# Side-chain swaps in a minibinder against a membrane-anchored ubiquitin-fold protein

A surface that mixes nonpolar side chains with charged groups and exposed backbone poses a chemical problem: a binder must shield the greasy parts from water without leaving buried polar groups unpaired. The strands and loops of this site, on a membrane-anchored ubiquitin-fold protein from Pentapetalae, presented such a surface to a helical, 92-residue minibinder.

Target sequence: MAEGEGCIELKFRIYDGTDIAHSTYSSSTTVGTLKQKLVAEWPQGKTVTPKSVSDLKLIHAGKVLENNKTLADYRITFGEIPGGVVTMHVVVQPPVTKKKQRRIRMTSKR

Starting binder sequence: SVEFSEEEEREFERLFRKLERRYKELRRKGYSSERAAKIGALEILRETGGSEEKMKRLIEFMRYYLADSDNVEKWEMVQYFGFFLFDYFKSQ

Here is the predicted structure of the unmutated complex.
């Protein structure tokens, strides 16, 4: 059986609750390659956009995934049900230099 | 752009401060960032009655509050808070 050769259906949930880069991935795909794809395919018009792989953390099953590991290394083959979609969380670095005008006030920012 | 009423701002500021205090407390006890945010989210969900719309607005409030901040840990906390709630409501 080609357990580690399978294709895995993944989608990535970002900070506004939307899922992006929903696709089929080889189990030999590295986490770093996934992050490269996320940066390249990040939707237009989002308030926070990563500039590089280092701006992202991928989270699955409570673990921060390491760039040099593959999906097979974490034994990610499919969701809870065979043929199901695996959802990963994407943590993005804080906003960059572009400021947005805010309409809220806080008594203390600390 | 998103606008909040004065009453929403007061309530959301209180809830945000509560989340921050609880998160910091749990982090000091050795909880991971994700777990600390999840526990805080469960407590806020319970207090507010669990309205999906209200929680989405709270998440937006916290993101806008932090828009000019370079506080990486608070940014991560709010993202983990949001992930738990987005997952929770999608499972209903």
């Amino acid at each position: 059986m080609a357990e580690g050769e399978g294709c895995i259906e993944l989608k990535f949930r970002i900070y506004d609750g939307t899922d992006i880069a929903h696709s089929t991935y080889s189990s030999s795909t590295t986490v770093g390659t996934l992050k490269q794809k996320l940066v390249a395919e990040w939707p237009q018009g989002k308030t926070v956009t990563p500039k590089s792989v280092s701006d992202l953390k991928l989270i699955h099953a409570g673990k921060v995934l390491e760039n040099n590991k593959t999906l097979a290394d974490y034994r990610i083959t499919f969701g809870e049900i065979p043929g199901g979609v695996v959802t990963m969380h994407v943590v993005v670095q804080p906003p960059v230099t572009k400021k947005k005008q805010r309409r809220i006030r806080m008594t203390s920012k600390r | 752009s998103v606008e909040f009423s004065e009453e929403e701002e007061r309530e959301f500021e209180r809830l945000f401060r509560k989340l921050e205090r609880r998160y910091k407390e749990l982090r000091r006890k050795g909880y991971s960032s994700e777990r600390a945010a999840k526990i805080g989210a469960l407590e806020i969900l319970r207090e507010t009655g669990g309205s999906e719309e209200k929680m989405k607005r709270l998440i937006e409030f916290m993101r806008y509050y932090l828009a000019d901040s370079d506080n990486v840990e608070k940014w991560e906390m709010v993202q983990y808070f949001g992930f738990f709630l987005f997952d929770y409501f999608k499972s209903q």

All structures and binding effects here were predicted by a model, and experiments might show otherwise. In each round, one binder residue was swapped in the current lead, meaning the best design up to that point.

## 1. F61T

By the model's reckoning, the F61T variant was a far weaker binder than the starting design, which remained the lead. Binder F61, in helix 3, had rested against target M106, and with threonine no reliable complex emerged. The large ring may have supported that contact, the binder's own fold, or both.

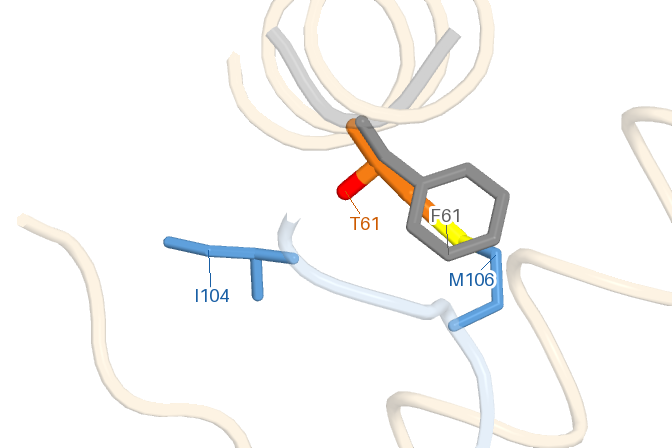
F61T near target I104 and M106, with the old side chain in gray, the new one in orange and target residues in blue. Dashes in these pictures mark polar contacts in a single prediction; the text goes by what most predictions agree on, which may be fewer bonds.

## 2. W75V

The W75V variant seemed, in the prediction, to bind much less strongly than the current lead and was dropped. In helix 4, binder W75 had lain against target loop residues V48 and P94. The variant could not be placed with confidence, probably because valine, though nonpolar, lacks the reach and breadth of an indole ring.

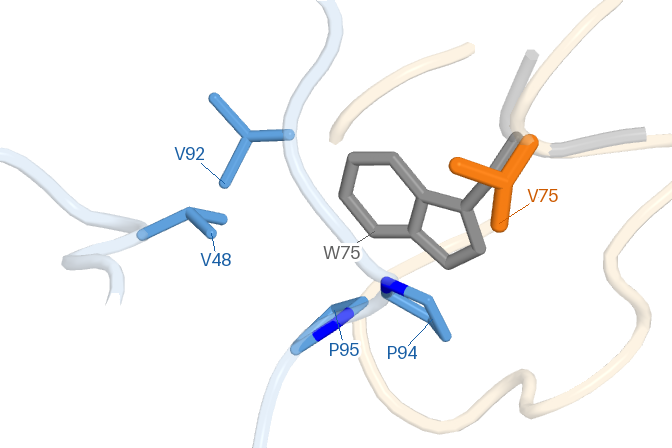
W75V laid onto the earlier pose, with target V48, V92, P94 and P95.

## 3. Y64T

Modelled against the target, Y64T gained affinity and became the current lead. Binder Y64, in helix 3, had only grazed target R102 and I104, and threonine made no lasting contact. Removing a bulky, poorly engaged ring may have let the partners settle together, but the contacts did not establish a cause.

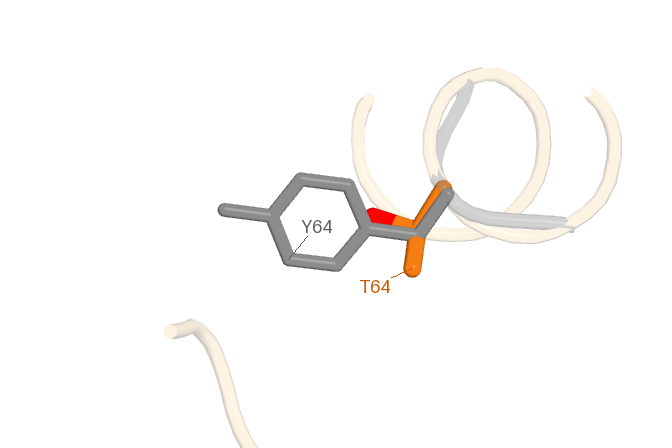
Y64T, with the old binder laid onto the new pose and no target residue close enough to draw.

## 4. R63P

In terms of predicted binding, R63P was a large step backward from the current lead and was discarded. Binder R63, in helix 3, had leaned on target Y15 and hydrogen-bonded to target T47. Proline instead touched target T47 and V48 in a shifted pose.

Binder M62 and F83 now met target Y15, while binder F86 lost it. Binder W75 traded its hydrogen bond to the target V92 backbone for simple packing, and binder Y80 left target V91. Proline cannot donate a hydrogen bond and tends to distort helices, which could explain such widespread rearrangement.

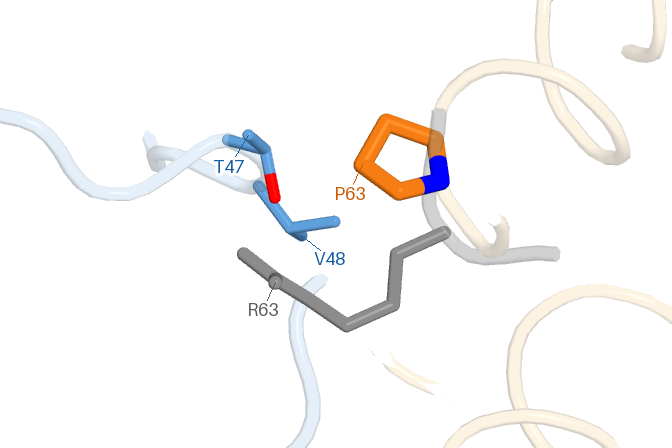
R63P near target T47 and V48, with the old binder laid onto the new pose.

## 5. Y80Q

Computed binding by the Y80Q variant trailed far behind that of the current lead, which was kept. Binder Y80, in helix 4, had covered target strand residues I59 and V91, whereas glutamine yielded no dependable pose. A flexible, polar amide was presumably a poor cover for these hydrocarbon side chains.

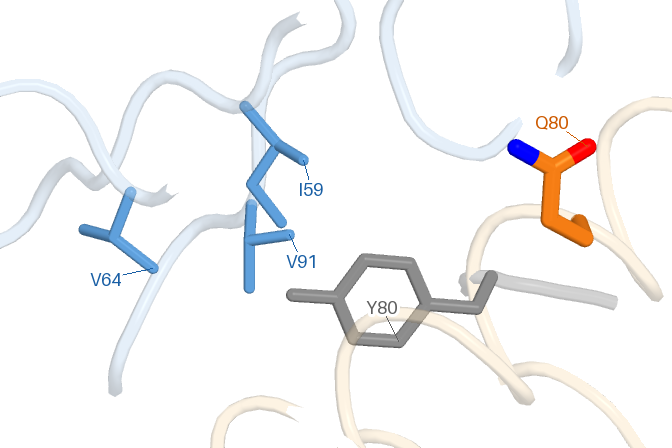
Y80Q with target I59, V64 and V91.

## 6. D70L

The model judged D70L about as good a binder as the current lead, so the lead stood. Binder loop residue D70 had just brushed target R103, and leucine found no steady partner. Any attraction between the acid and that arginine apparently counted for little.

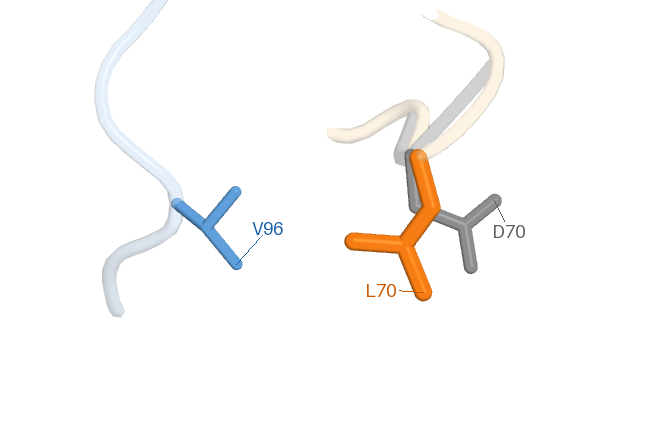
D70L near target V96, with the old binder laid onto the new pose.

## 7. D87L

It appeared from the model that D87L bound far less strongly than the current lead, and it was rejected. Binder D87, in helix 4, had formed a salt bridge with target R13 and a hydrogen bond with target H89. Leucine can make neither, a likely reason that no convincing complex was obtained.

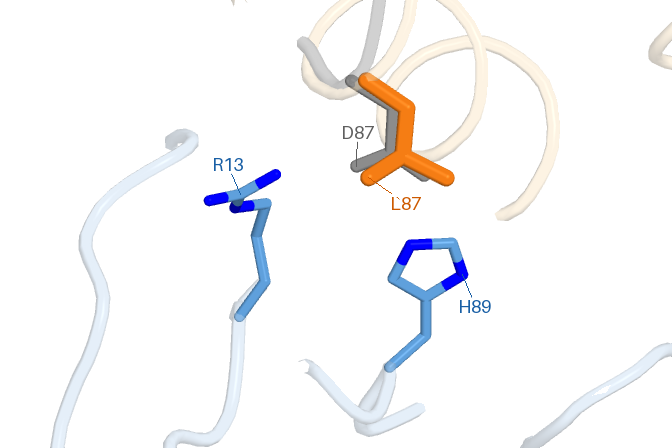
D87L laid onto the earlier pose, with target R13 and H89.

## 8. L85V

Variant L85V showed a gain in predicted affinity, and the swap joined Y64T in the current lead. Neither side chain at this helix 4 position steadily touched the target, although binder loop residue D68 newly settled against target R102. The smaller residue may have adjusted the binder's internal packing, an indirect effect that the contacts could not confirm.

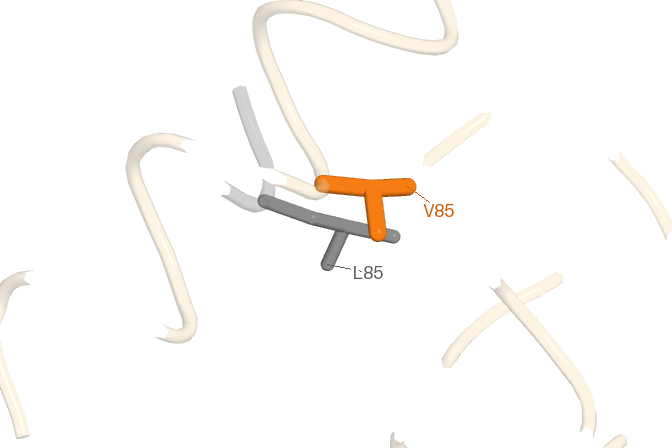
L85V, with no target residue close enough to draw.

## 9. Y65K

For modelled binding, Y65K was neither a gain nor a loss, and the current lead was retained. Binder Y65, in helix 3, had sat against target I104. Lysine held no regular contact, and binder D68 parted from target R102, suggesting that both interactions were dispensable.

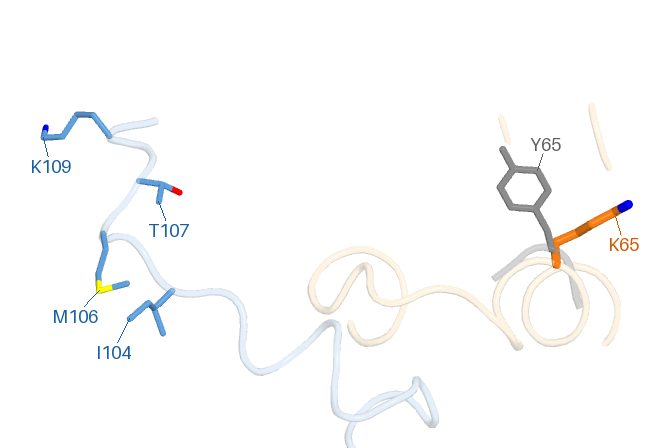
Y65K with target I104, M106, T107 and K109.

## 10. Y65V

Predicted binding by Y65V resembled that of the current lead, and the swap was not kept. Valine also gave up target I104, and the contact between binder D68 and target R102 again lapsed. A short, branched side chain thus served about as well as a long, charged one.

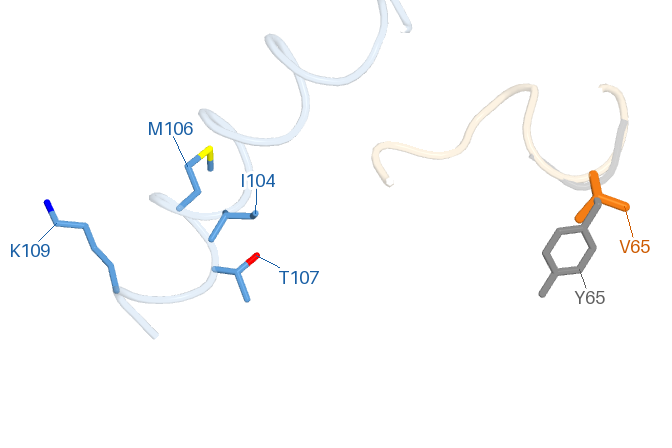
Y65V with target I104, M106, T107 and K109.

## 11. Y80F

By the model's estimate, Y80F bound about as well as the current lead, without replacing it. Phenylalanine preserved the packing against target I59 and V91, although binder D68 lost target R102 and binder E76 lost its hydrogen bond to target Q93. Set beside Y80Q, this implied that the ring mattered and the hydroxyl was optional.

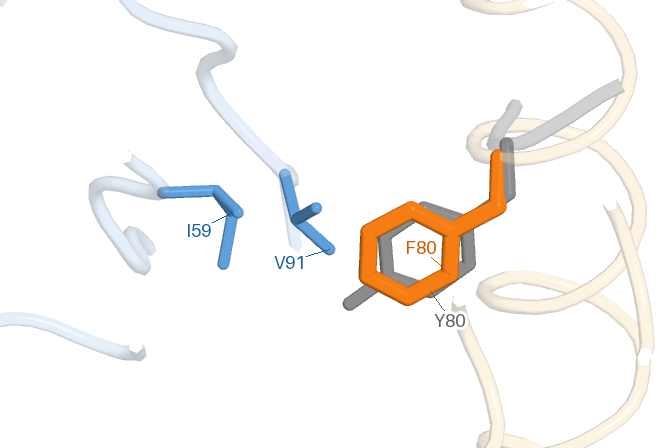
Y80F with target I59 and V91.

## 12. N71D

The N71D variant seemed, as computed, to bind about as strongly as the current lead, which stayed. Neither amide nor acid at this binder loop position engaged the target consistently, so the added charge probably had little to act on. The contact of binder D68 with target R102 disappeared at no evident cost.

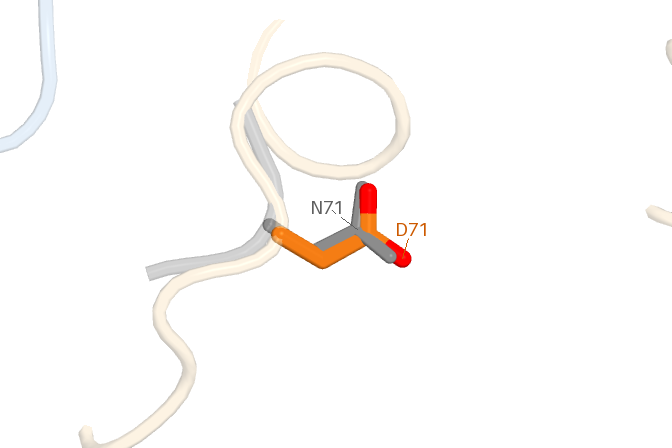
N71D, with no target residue close enough to draw.

## 13. F61T

Modelled this time alongside Y64T and L85V, F61T lost affinity relative to the current lead and was set aside. Here neither phenylalanine nor threonine had a steady target partner. Binder D68 and E76 lost their contacts with target R102 and Q93, respectively, but Y80F had tolerated the same losses. The contacts therefore did not explain the result, and a role for F61 in supporting the binder's fold would fit both rounds at this position.

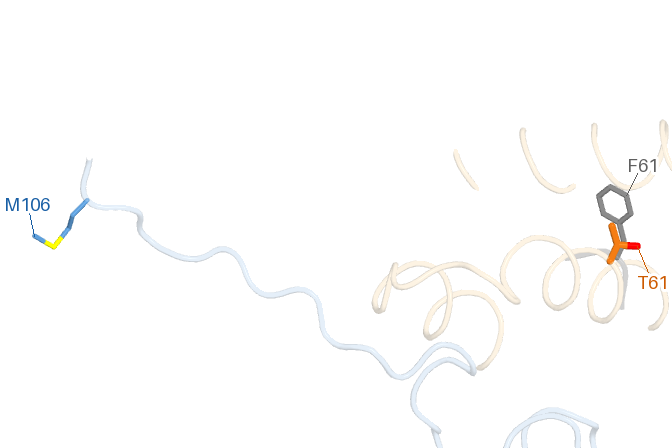
F61T with target M106.

## 14. Y65F

In terms of expected binding, Y65F was level with the current lead and was not carried forward. Despite keeping a ring, it lost target I104, and binder D68 again left target R102. With lysine, valine and phenylalanine all tolerated, this position appeared to ask little of its side chain.

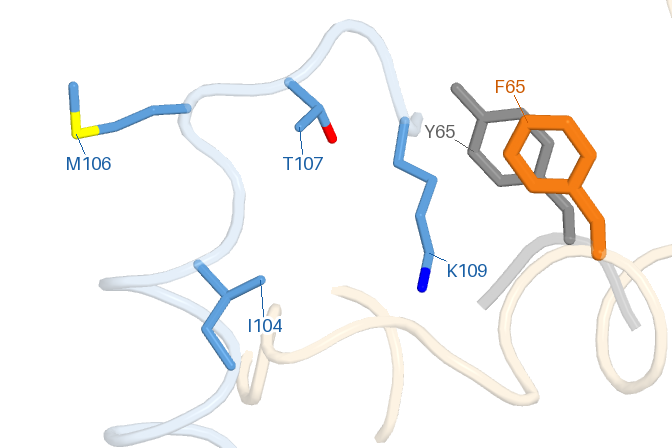
Y65F with target I104, M106, T107 and K109.

## 15. Q79L

Modelled binding by Q79L fell far short of that of the current lead, which was retained. Binder Q79, in helix 4, had nestled against target Y15 and V91 while hydrogen-bonding to the backbone of target V92. Leucine gave no trustworthy pose. It offers similar bulk but no amide, and plausibly would leave that backbone group covered and unpaired.

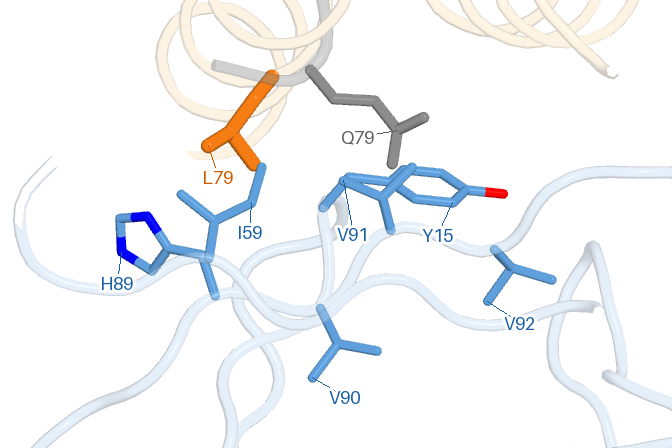
Q79L with target Y15, I59, H89, V90, V91 and V92.

## 16. R28K

By the model's reckoning, R28K was as good a binder as the current lead, and the lead did not change. Neither residue at this helix 1 position made a persistent target contact. Exchanging one long, positive side chain for another presumably disturbed little.

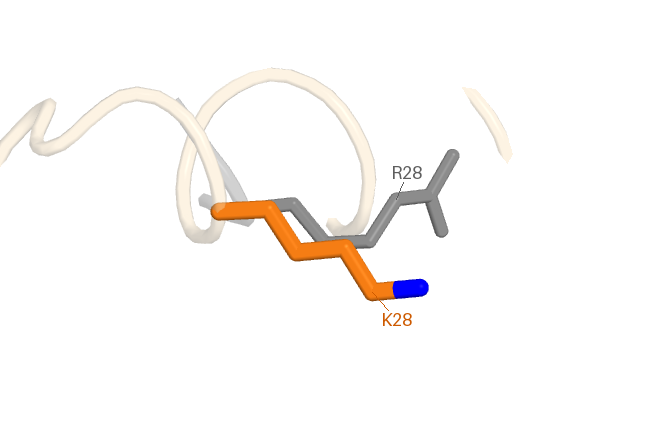
R28K, with no target residue close enough to draw.

## 17. F83T

The prediction indicated that F83T bound much less strongly than the current lead, and it was not adopted. Binder F83, in helix 4, had spanned target R13 and I14 on one strand and target H89 and V90 on another. Threonine was probably too small to bridge them, and its placement on the target remained uncertain.

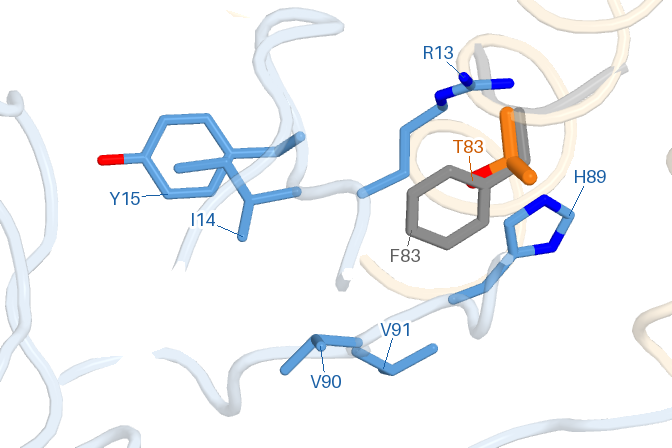
F83T laid onto the earlier pose, with target R13, I14, Y15, H89, V90 and V91.

## The final lead and what the target favored

The best design carried Y64T and L85V and was predicted to bind far better than the start.

Final binder sequence: SVEFSEEEEREFERLFRKLERRYKELRRKGYSSERAAKIGALEILRETGGSEEKMKRLIEFMRTYLADSDNVEKWEMVQYFGFFVFDYFKSQ

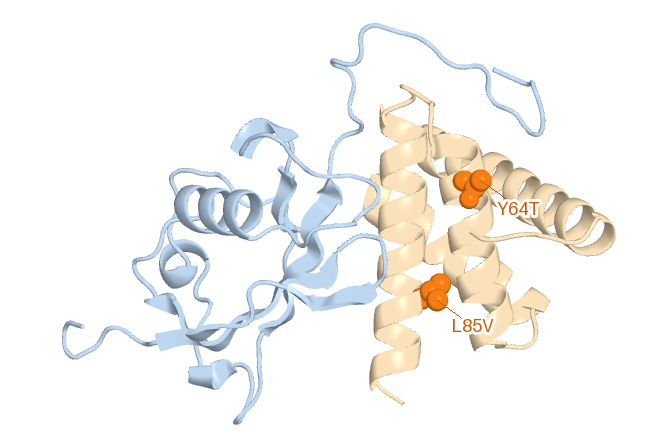
The final complex, with the target in pale blue, the binder in pale orange and the side chains changed by Y64T and L85V as orange spheres.

The predictions favored an interface carried mainly by binder helix 4, with large rings at three positions: W75 against target V48 and P94, tyrosine or phenylalanine at 80 over target I59 and V91, and F83 across two target strands. Among these rings they favored matched polar groups, namely the binder Q79 amide at the target V92 backbone and the binder D87 acid at target R13 and H89. Binder E76, F86 and K90 also touched the target but were never varied.

In helix 3, the predictions favored keeping R63 beside target Y15 and T47, and keeping F61, perhaps as structural support. The smaller T64 and V85 were preferred despite lacking steady target contacts, while binder positions 28, 65, 70 and 71 tolerated the swaps tried. The changes to avoid, according to the model, were replacing the key rings with small or polar side chains, putting leucine in place of Q79 or D87, and introducing proline at binder position 63.